The target is a virion structural protein, or possibly one domain of it. The site is a stretch of strands and loops whose exposed backbone and nonpolar side chains offer a small helix-and-strand binder places to pair and pack.

Target sequence: MANTFKVVNFAAEPNTAGANSGAAYDVYTAGSGVTAIVLGLVLANIHTSQITADVRLVSTTSARGGNNDVANGTSVIIAGAPIPVGSSLEIMSGNKVVLEAGDKLSIDCSVADKLSGTLSIMEIT

Starting minibinder, 79 residues: GYSFVDIVILNPKGQPVLHIEIGKPSDEEVARLRERAEEYVEREGIEDYQLLVFRLSDDEDEYEDIKEWLRRQFGVELN

A model of the two together, with the target as the first chain:
């Protein structure tokens, strides 16, 4: 078992289908044989006006056979959080966000290419 | 630096579960907030703790949309 700390940077969230329309950017996908612990996330507004940001956990865990939305495997960590001009939002969750192999952390913002971010993780193999 | 909002929300057992900072903290102040949060979570084993730091640029003093968002997301009223 090995623990490796990583930083995943992204400059400008690429929103190919339109802002906040469900074409979110997958910042990180845990690789085969990897369990990843999210340590922190910083989101910075690089636009000339306010933006909003979404953060979602996307799991490859299959449907559980119920009538709730767990079947699609996406949960929202942050929805529509406003970030003013020149400002940033830093998020640390004490309930450790754990990504198993194939799970993703996905980010979206209201204006294409106007969110910059830093994701800090620890990979356990 | 300085804070416009520094609020801690407690669960029914009186334990902090949400810490919101809106202001202009220095890098050192943010690092201390992060360290305290990590220490608290580890020591108390709190499953539902979150730290949110809205760090405003030097020229930004208005945060009404953040206040409205916090109200909708967490039921938090700010003046």
């Amino acid at each position: 078992m090995a623990n490796t700390f990583k930083v995943v940077n992204f400059a400008a969230e690429p929103n190919t289908a339109g802002a906040n329309s469900g074409a979110a950017y997958d910042v990180y996908t845990a690789g085969s044989g990897v369990t990843a612990i999210v340590l922190g996330l910083v989101l910075a507004n690089i636009h000339t006006s306010q933006i909003t940001a979404d953060v979602r956990l996307v799991s490859t865990t299959s449907a559980r056979g119920g009538n709730n939305d767990v079947a699609n495997g996406t949960s929202v960590i942050i929805a529509g959080a406003p970030i003013p001009v020149g400002s940033s939002l830093e998020i640390m969750s004490g309930n450790k966000v754990v990504l198993e192999a194939g799970d993703k952390l996905s980010i979206d913002c209201s204006v294409a290419d106007k969110l910059s971010g830093t994701l800090s993780i620890m990979e356990i193999t | 630096g300085y804070s416009f909002v520094d609020i801690v929300i407690l669960n029914p057992k009186g334990q902090p579960v949400l810490h919101i900072e809106i202001g202009k903290p220095s890098d050192e102040e943010v690092a201390r907030l992060r360290e305290r949060a990590e220490e608290y979570v580890e020591r108390e084993g709190i499953e539902d703790y979150q730290l949110l730091v809205f760090r405003l640029s030097d020229d930004e003093d208005e945060y009404e949309d953040i206040k409205e968002w916090l109200r909708r997301q967490f039921g938090v009223e700010l003046n």

All structures and binding effects described here are computed by a prediction model, with none measured at the bench.

At the start, the binder's third strand pairs with the target backbone at S88, E90 and M92. Its first helix lies over target E90, M92 and G94, the loop after the strand meets target P84 to S87, and its second helix covers target I78 to P82. Substitutions are always in the binder, and each variant is compared with the parent, the best design so far.

Variant 1 combines E38→F, F54→W and R55→N. E38 in the first helix packs on target M92, while on the third strand F54 rests on target L89 and R55 pairs with the S88 backbone. The predicted effect is positive, and this becomes the parent. F38 packs on target G94, N55 keeps the pairing, and W54 retains L89 while adding a hydrogen bond to the P82 backbone. Tryptophan's ring NH, which phenylalanine lacks, may explain the gain, though no substitution is isolated. The gain comes despite lost backbone bonds from binder E47, Y49 and L51 to target N95, G94 and M92.

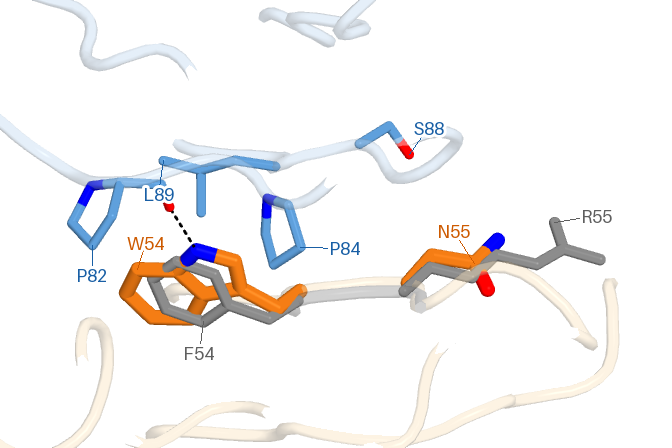
F54→W and R55→N near target P82, S88 and L89, with old side chains gray, new ones orange and target residues blue. These views use one predicted model apiece and draw its polar contacts as dashes; the text goes by what most predictions agree on, which may be fewer bonds.

Variant 2 makes Q50→L and L52→F on the third strand. Binder Q50 grazes target I91, M92 and N95, and L52 packs against I91. The variant is a far poorer predicted binder. The pose shifts, F52 lands on target L89, L50 only brushes I91, and binder E60 leaves target P84. The ring may be too bulky for the leucine's place.

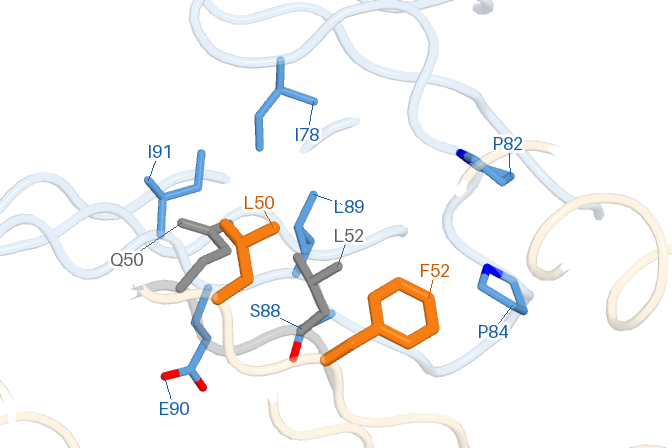
L52→F and Q50→L near target L89 and I91, with the old binder overlaid on the new pose.

Variant 3 takes Q50→L and L52→F, at the same positions beside target I91, and adds N55→R where the backbone pairs with target S88. It scores far below the parent. F52 now packs on target I78, L89 and I91, L50 meets S93, and R55 keeps the pairing. Binder R34 gains target M92, and the Y49 and L51 backbone bonds return. These richer contacts do not explain the result, but the two shared substitutions are the likely cause.

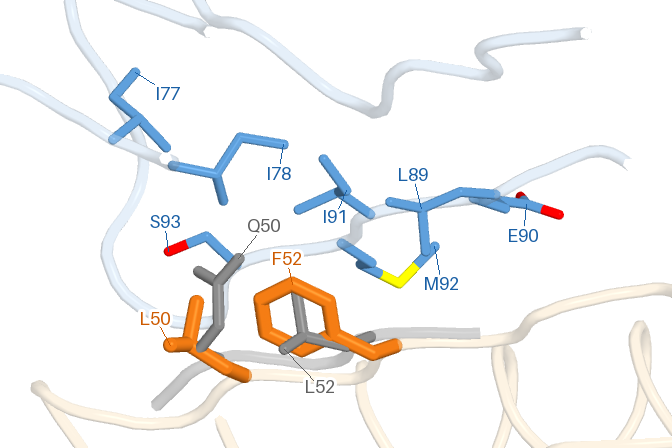
L52→F and Q50→L near target I78, L89, I91 and S93.

Variant 4 carries L51→I and L52→K. L51 lightly touches target E90 to S93, and L52 sits on I91. The pair is expected to hurt badly, and no reliable pose emerges. Burying a charged lysine against isoleucine is a plausible cost.

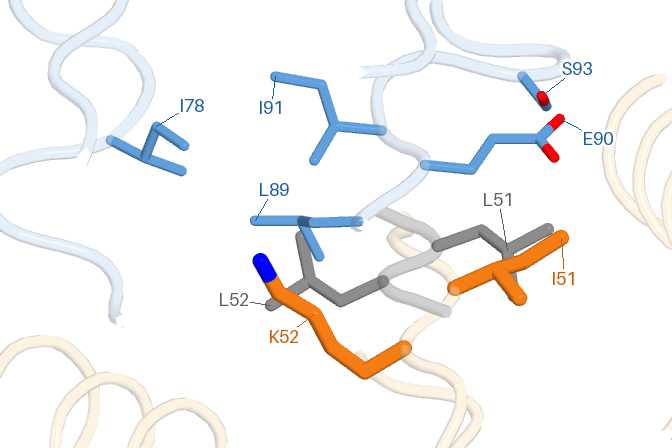
L51→I and L52→K near target E90 and I91, overlaid on the parent's pose.

Variant 5 changes the first helix with A37→Q and F38→H. A37 skims target S93 and G94, and F38 lies on G94. The predicted effect is strongly negative. Q37 still only skims, H38 has no steady contact, and binder E60 loses target P84. Histidine may cover the exposed glycine less well than phenylalanine, although the added bulk at 37 could also matter.

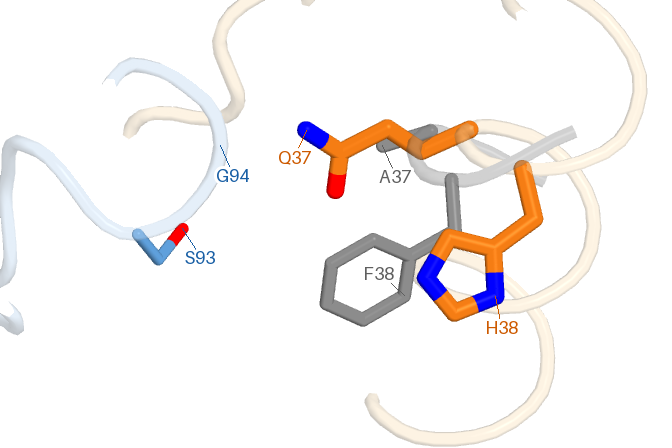
A37→Q and F38→H near target S93 and G94, with the old binder overlaid on the new pose.

Variant 6 puts E47→R and Y49→R in the loop before the third strand, where E47 brushes target K96 and Y49 brushes N95. It scores far below the parent and cannot be placed with confidence. Added positive charge near K96 may be repulsive.

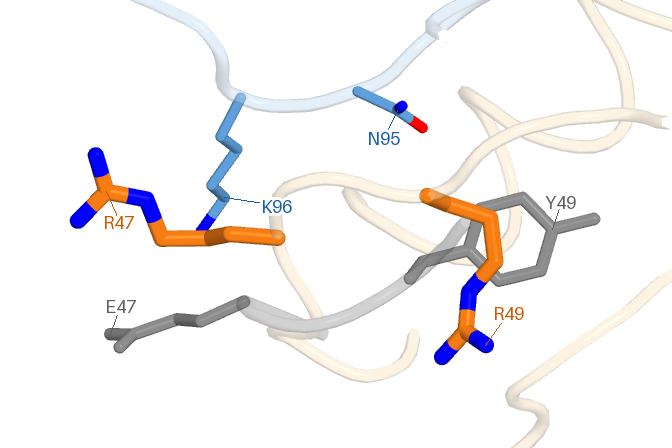
Y49→R and E47→R near target N95 and K96, overlaid on the parent's pose.

Variant 7 brings together E47→Q, L56→F and I66→H. E47 grazes target K96, loop residue L56 packs on P84, and I66 in the second helix covers P82 and P84. The result is a much poorer predicted binder with an uncertain pose. The target's proline rings probably suit aliphatic partners better than a polar histidine or a bulkier phenylalanine.

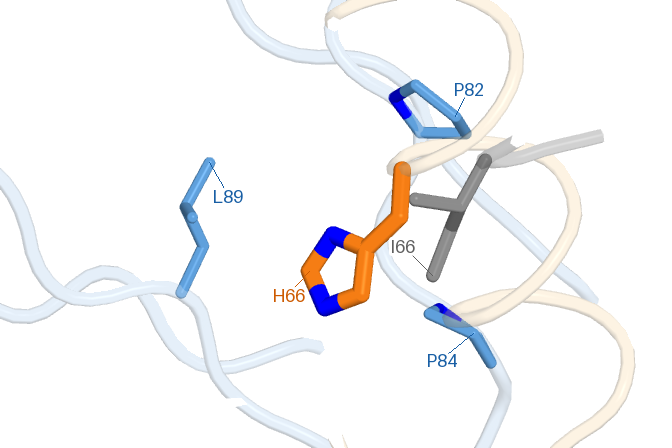
I66→H near target P82, P84 and L89, overlaid on the parent's pose.

Variant 8 has V53→S, E60→R and W69→I. V53 pairs with the target E90 backbone, and loop residue E60 rests on P84. W69 in the second helix packs on target I78, G80, A81 and P82 and hydrogen-bonds to the A79 and G80 backbone. The set is expected to hurt greatly, leaving no dependable pose. Isoleucine lacks tryptophan's breadth and NH, and serine favors strands less than valine, so either could contribute.

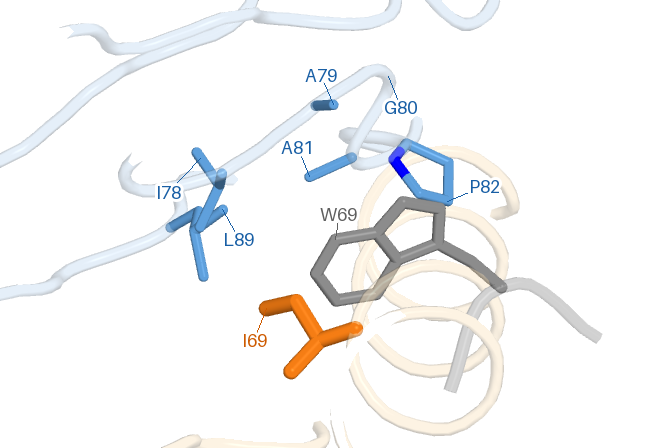
W69→I near target I78 to P82, overlaid on the parent's pose.

Variant 9 introduces G45→Q, W69→H and Q73→F. Loop residue G45 has no steady target contact, W69 spans target I78 to P82, and Q73 in the same helix grazes A79. The predicted effect is large and negative, with the placement unresolved. Histidine can donate a hydrogen bond but may be too small for this patch, and replacing the glycine could strain the loop.

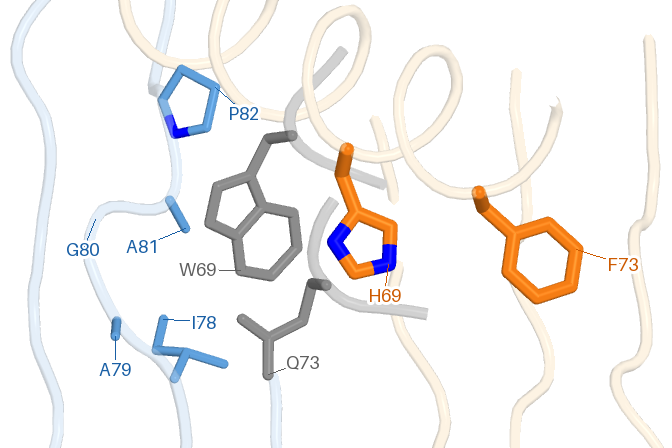
W69→H and Q73→F near target I78 to P82, overlaid on the parent's pose.

Variant 10 alters the loops with Y49→L, L56→M and E62→L. Y49 lightly touches target N95, L56 packs on P84, and E62 just reaches P84. It scores well below the parent, without a trustworthy pose. The parent's modest contacts here do not explain so large a drop.

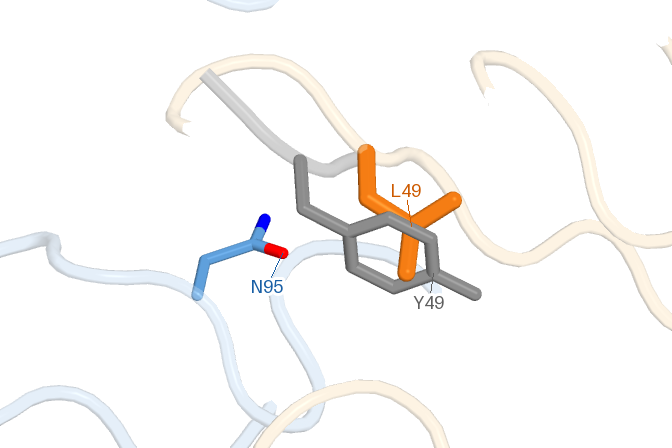
Y49→L near target N95, overlaid on the parent's pose.

Variant 11 makes R34→K, Q50→Y and D65→N. R34 in the first helix forms a salt bridge with target E90 and packs on S93, and binder Q50 skims target I91, M92 and N95. D65 in the second helix hydrogen-bonds to the target's own Q50 and packs on it and P82. This is a far poorer predicted binder, and no convincing complex forms. Lysine's shorter reach, the lost charge at 65 or tyrosine's bulk could each be responsible.

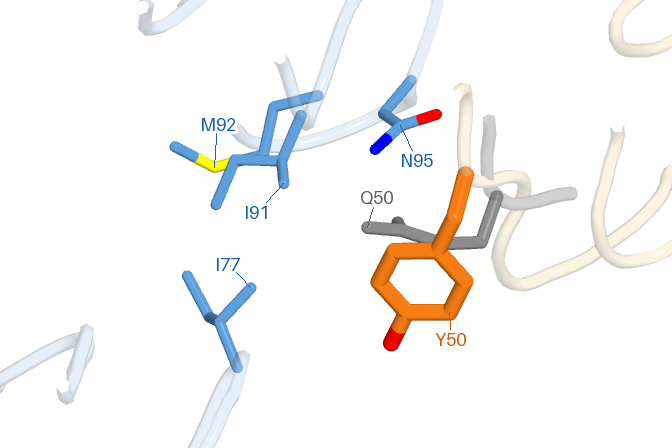
Binder Q50→Y near target I91, M92 and N95, overlaid on the parent's pose.

Variant 12 pairs S57→I with E60→Q in the loop after the third strand. S57 hydrogen-bonds to the target V85 backbone, packs on G86 and bonds through its own backbone to S87, while E60 lies on P84. The change is expected to hurt substantially. I57 gives up the serine's contacts to pack on target P84, as binder E62 now does too, and Q60 has no steady partner. This target turn probably needs a small polar side chain that can approach its backbone.

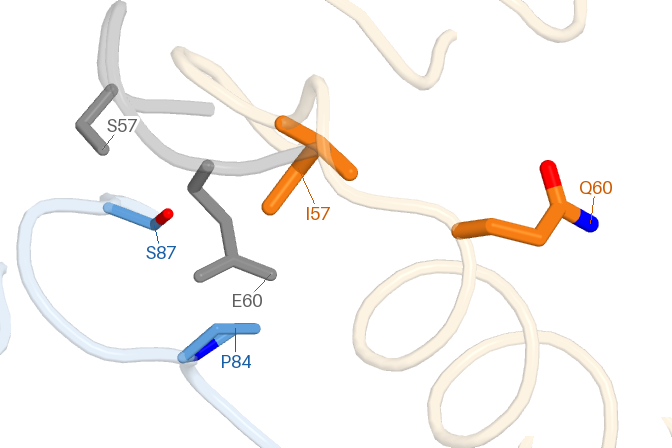
S57→I and E60→Q near target P84 and S87, with the old binder overlaid on the new pose.

Variant 13 makes L56→W and E60→D, replacing residues that both pack on target P84. The predicted effect is sharply negative. W56 touches target P84 and S87, D60 loses steady contact, and binder E62 gains target Q50, P84 and a bond to the V85 backbone. Binder S57 loses its contacts with target G86 and S87, which suggests that the large ring displaces its neighbor.

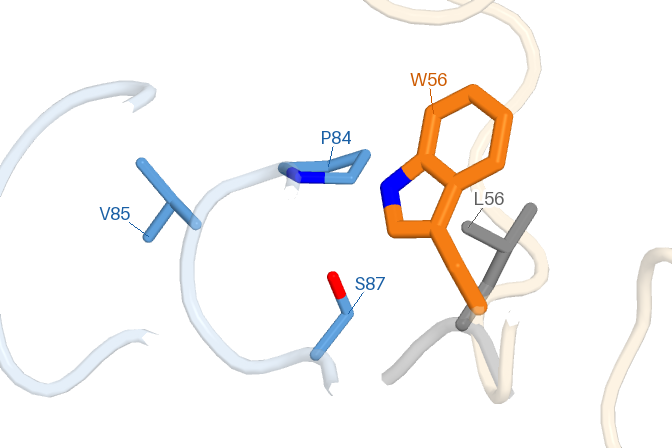
L56→W near target P84, V85 and S87.

Variant 14 combines E47→A, E62→D and W69→Y. E47 and E62 graze target K96 and P84 respectively, and W69 packs and hydrogen-bonds along target I78 to P82. It scores far below the parent. A47 and D62 remain peripheral, while Y69 keeps target G80, A81 and P82 but loses I78 and the backbone bonds. Tyrosine seems unable to match the indole's reach and bonding geometry, consistent with the other replacements at 69.

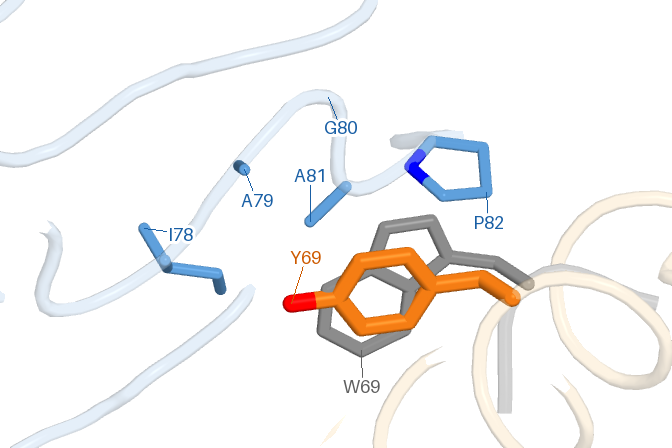
W69→Y near target I78 to P82.

Variant 15 has R34→N and V53→P. Both old residues engage target E90, R34 by a salt bridge and V53 through the backbone, and R34 also packs on S93. These substitutions are expected to hurt severely, and the pose is unreliable. Asparagine cannot form the salt bridge, and proline lacks the backbone NH used in strand pairing.

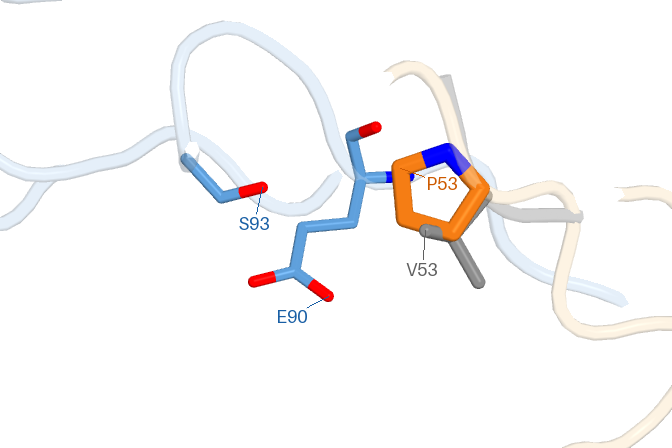
V53→P near target E90 and S93.

Variant 16 carries V53→L, W54→S and E62→S. V53 pairs with target E90, W54 packs on L89 and bonds to the P82 backbone, and E62 brushes P84. It is a much poorer predicted binder with no settled pose. Serine probably leaves a gap over L89, and leucine lacks the branching near the backbone that suits valine to strands.

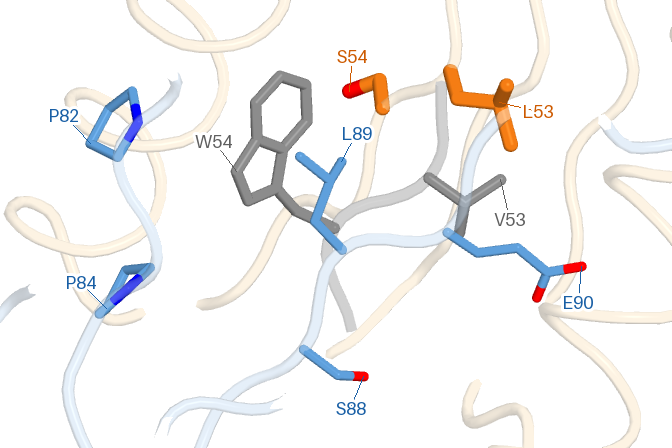
V53→L and W54→S near target P82, L89 and E90, overlaid on the parent's pose.

Variant 17 makes N55→R and E62→G. N55 pairs with the target S88 backbone, and E62 lightly touches P84. The variant scores above the parent and replaces it. R55 keeps the pairing and G62 skims target Q50 and P84, while binder E60 leaves P84 and W69 loses its bond to G80. The contacts do not explain the gain. Glycine may relax the loop or arginine may favor the strand, but neither is tested alone.

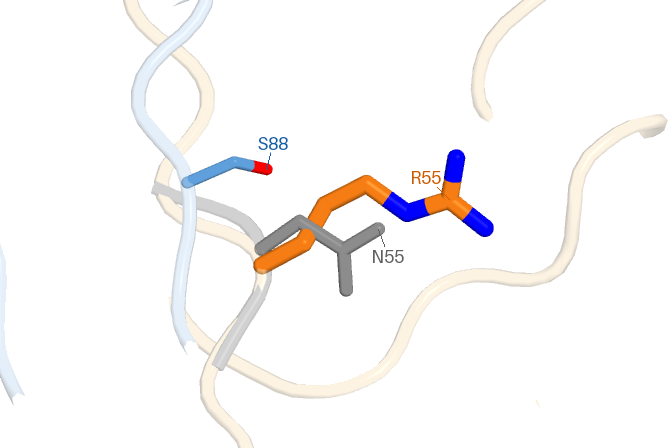
N55→R near target S88.

Variant 17 is the best design overall and a far better predicted binder than the start, with a confidently modelled interface. It carries E38→F, F54→W and E62→G, with position 55 back to arginine. In this model binder V41 packs on target G94 and K96, and binder E42 forms a salt bridge with K96.

Final sequence: GYSFVDIVILNPKGQPVLHIEIGKPSDEEVARLRERAFEYVEREGIEDYQLLVWRLSDDEDGYEDIKEWLRRQFGVELN

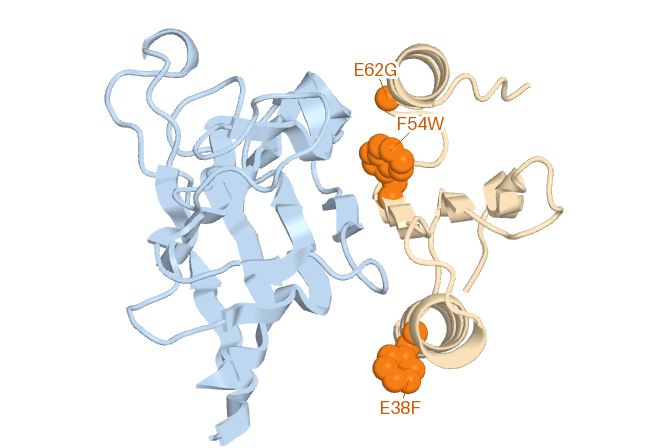
The final complex, with the target pale blue, the binder pale orange and side chains that differ from the start as orange spheres.

For this target, the predictions favor a binder strand paired with target S88 and E90 through positions 55 and 53, with valine at 53, leucine at 52 against target I91, and tryptophan at 54 covering L89 and bonding to P82. They favor tryptophan at 69 across target I78 to P82, aliphatic side chains at 56 and 66 against the prolines, and serine at 57 beside the V85 to S87 turn. Binder R34 opposite target E90 and D65 opposite target Q50 supply polar contacts. Phenylalanine at 38 and glycine at 62 belong to the best design, though neither is a main contact there.

The predictions disfavor charge or an aromatic ring at 52, proline in the paired strand, smaller residues at 69, large rings at 56, a bulky nonpolar residue at 57 and added positive charge near target K96. Every variant changes several residues, so these preferences are inferences. Extra contacts alone are a poor guide, and the more consistent pattern is to preserve the central strand pairing and the packing around target P82, P84 and L89.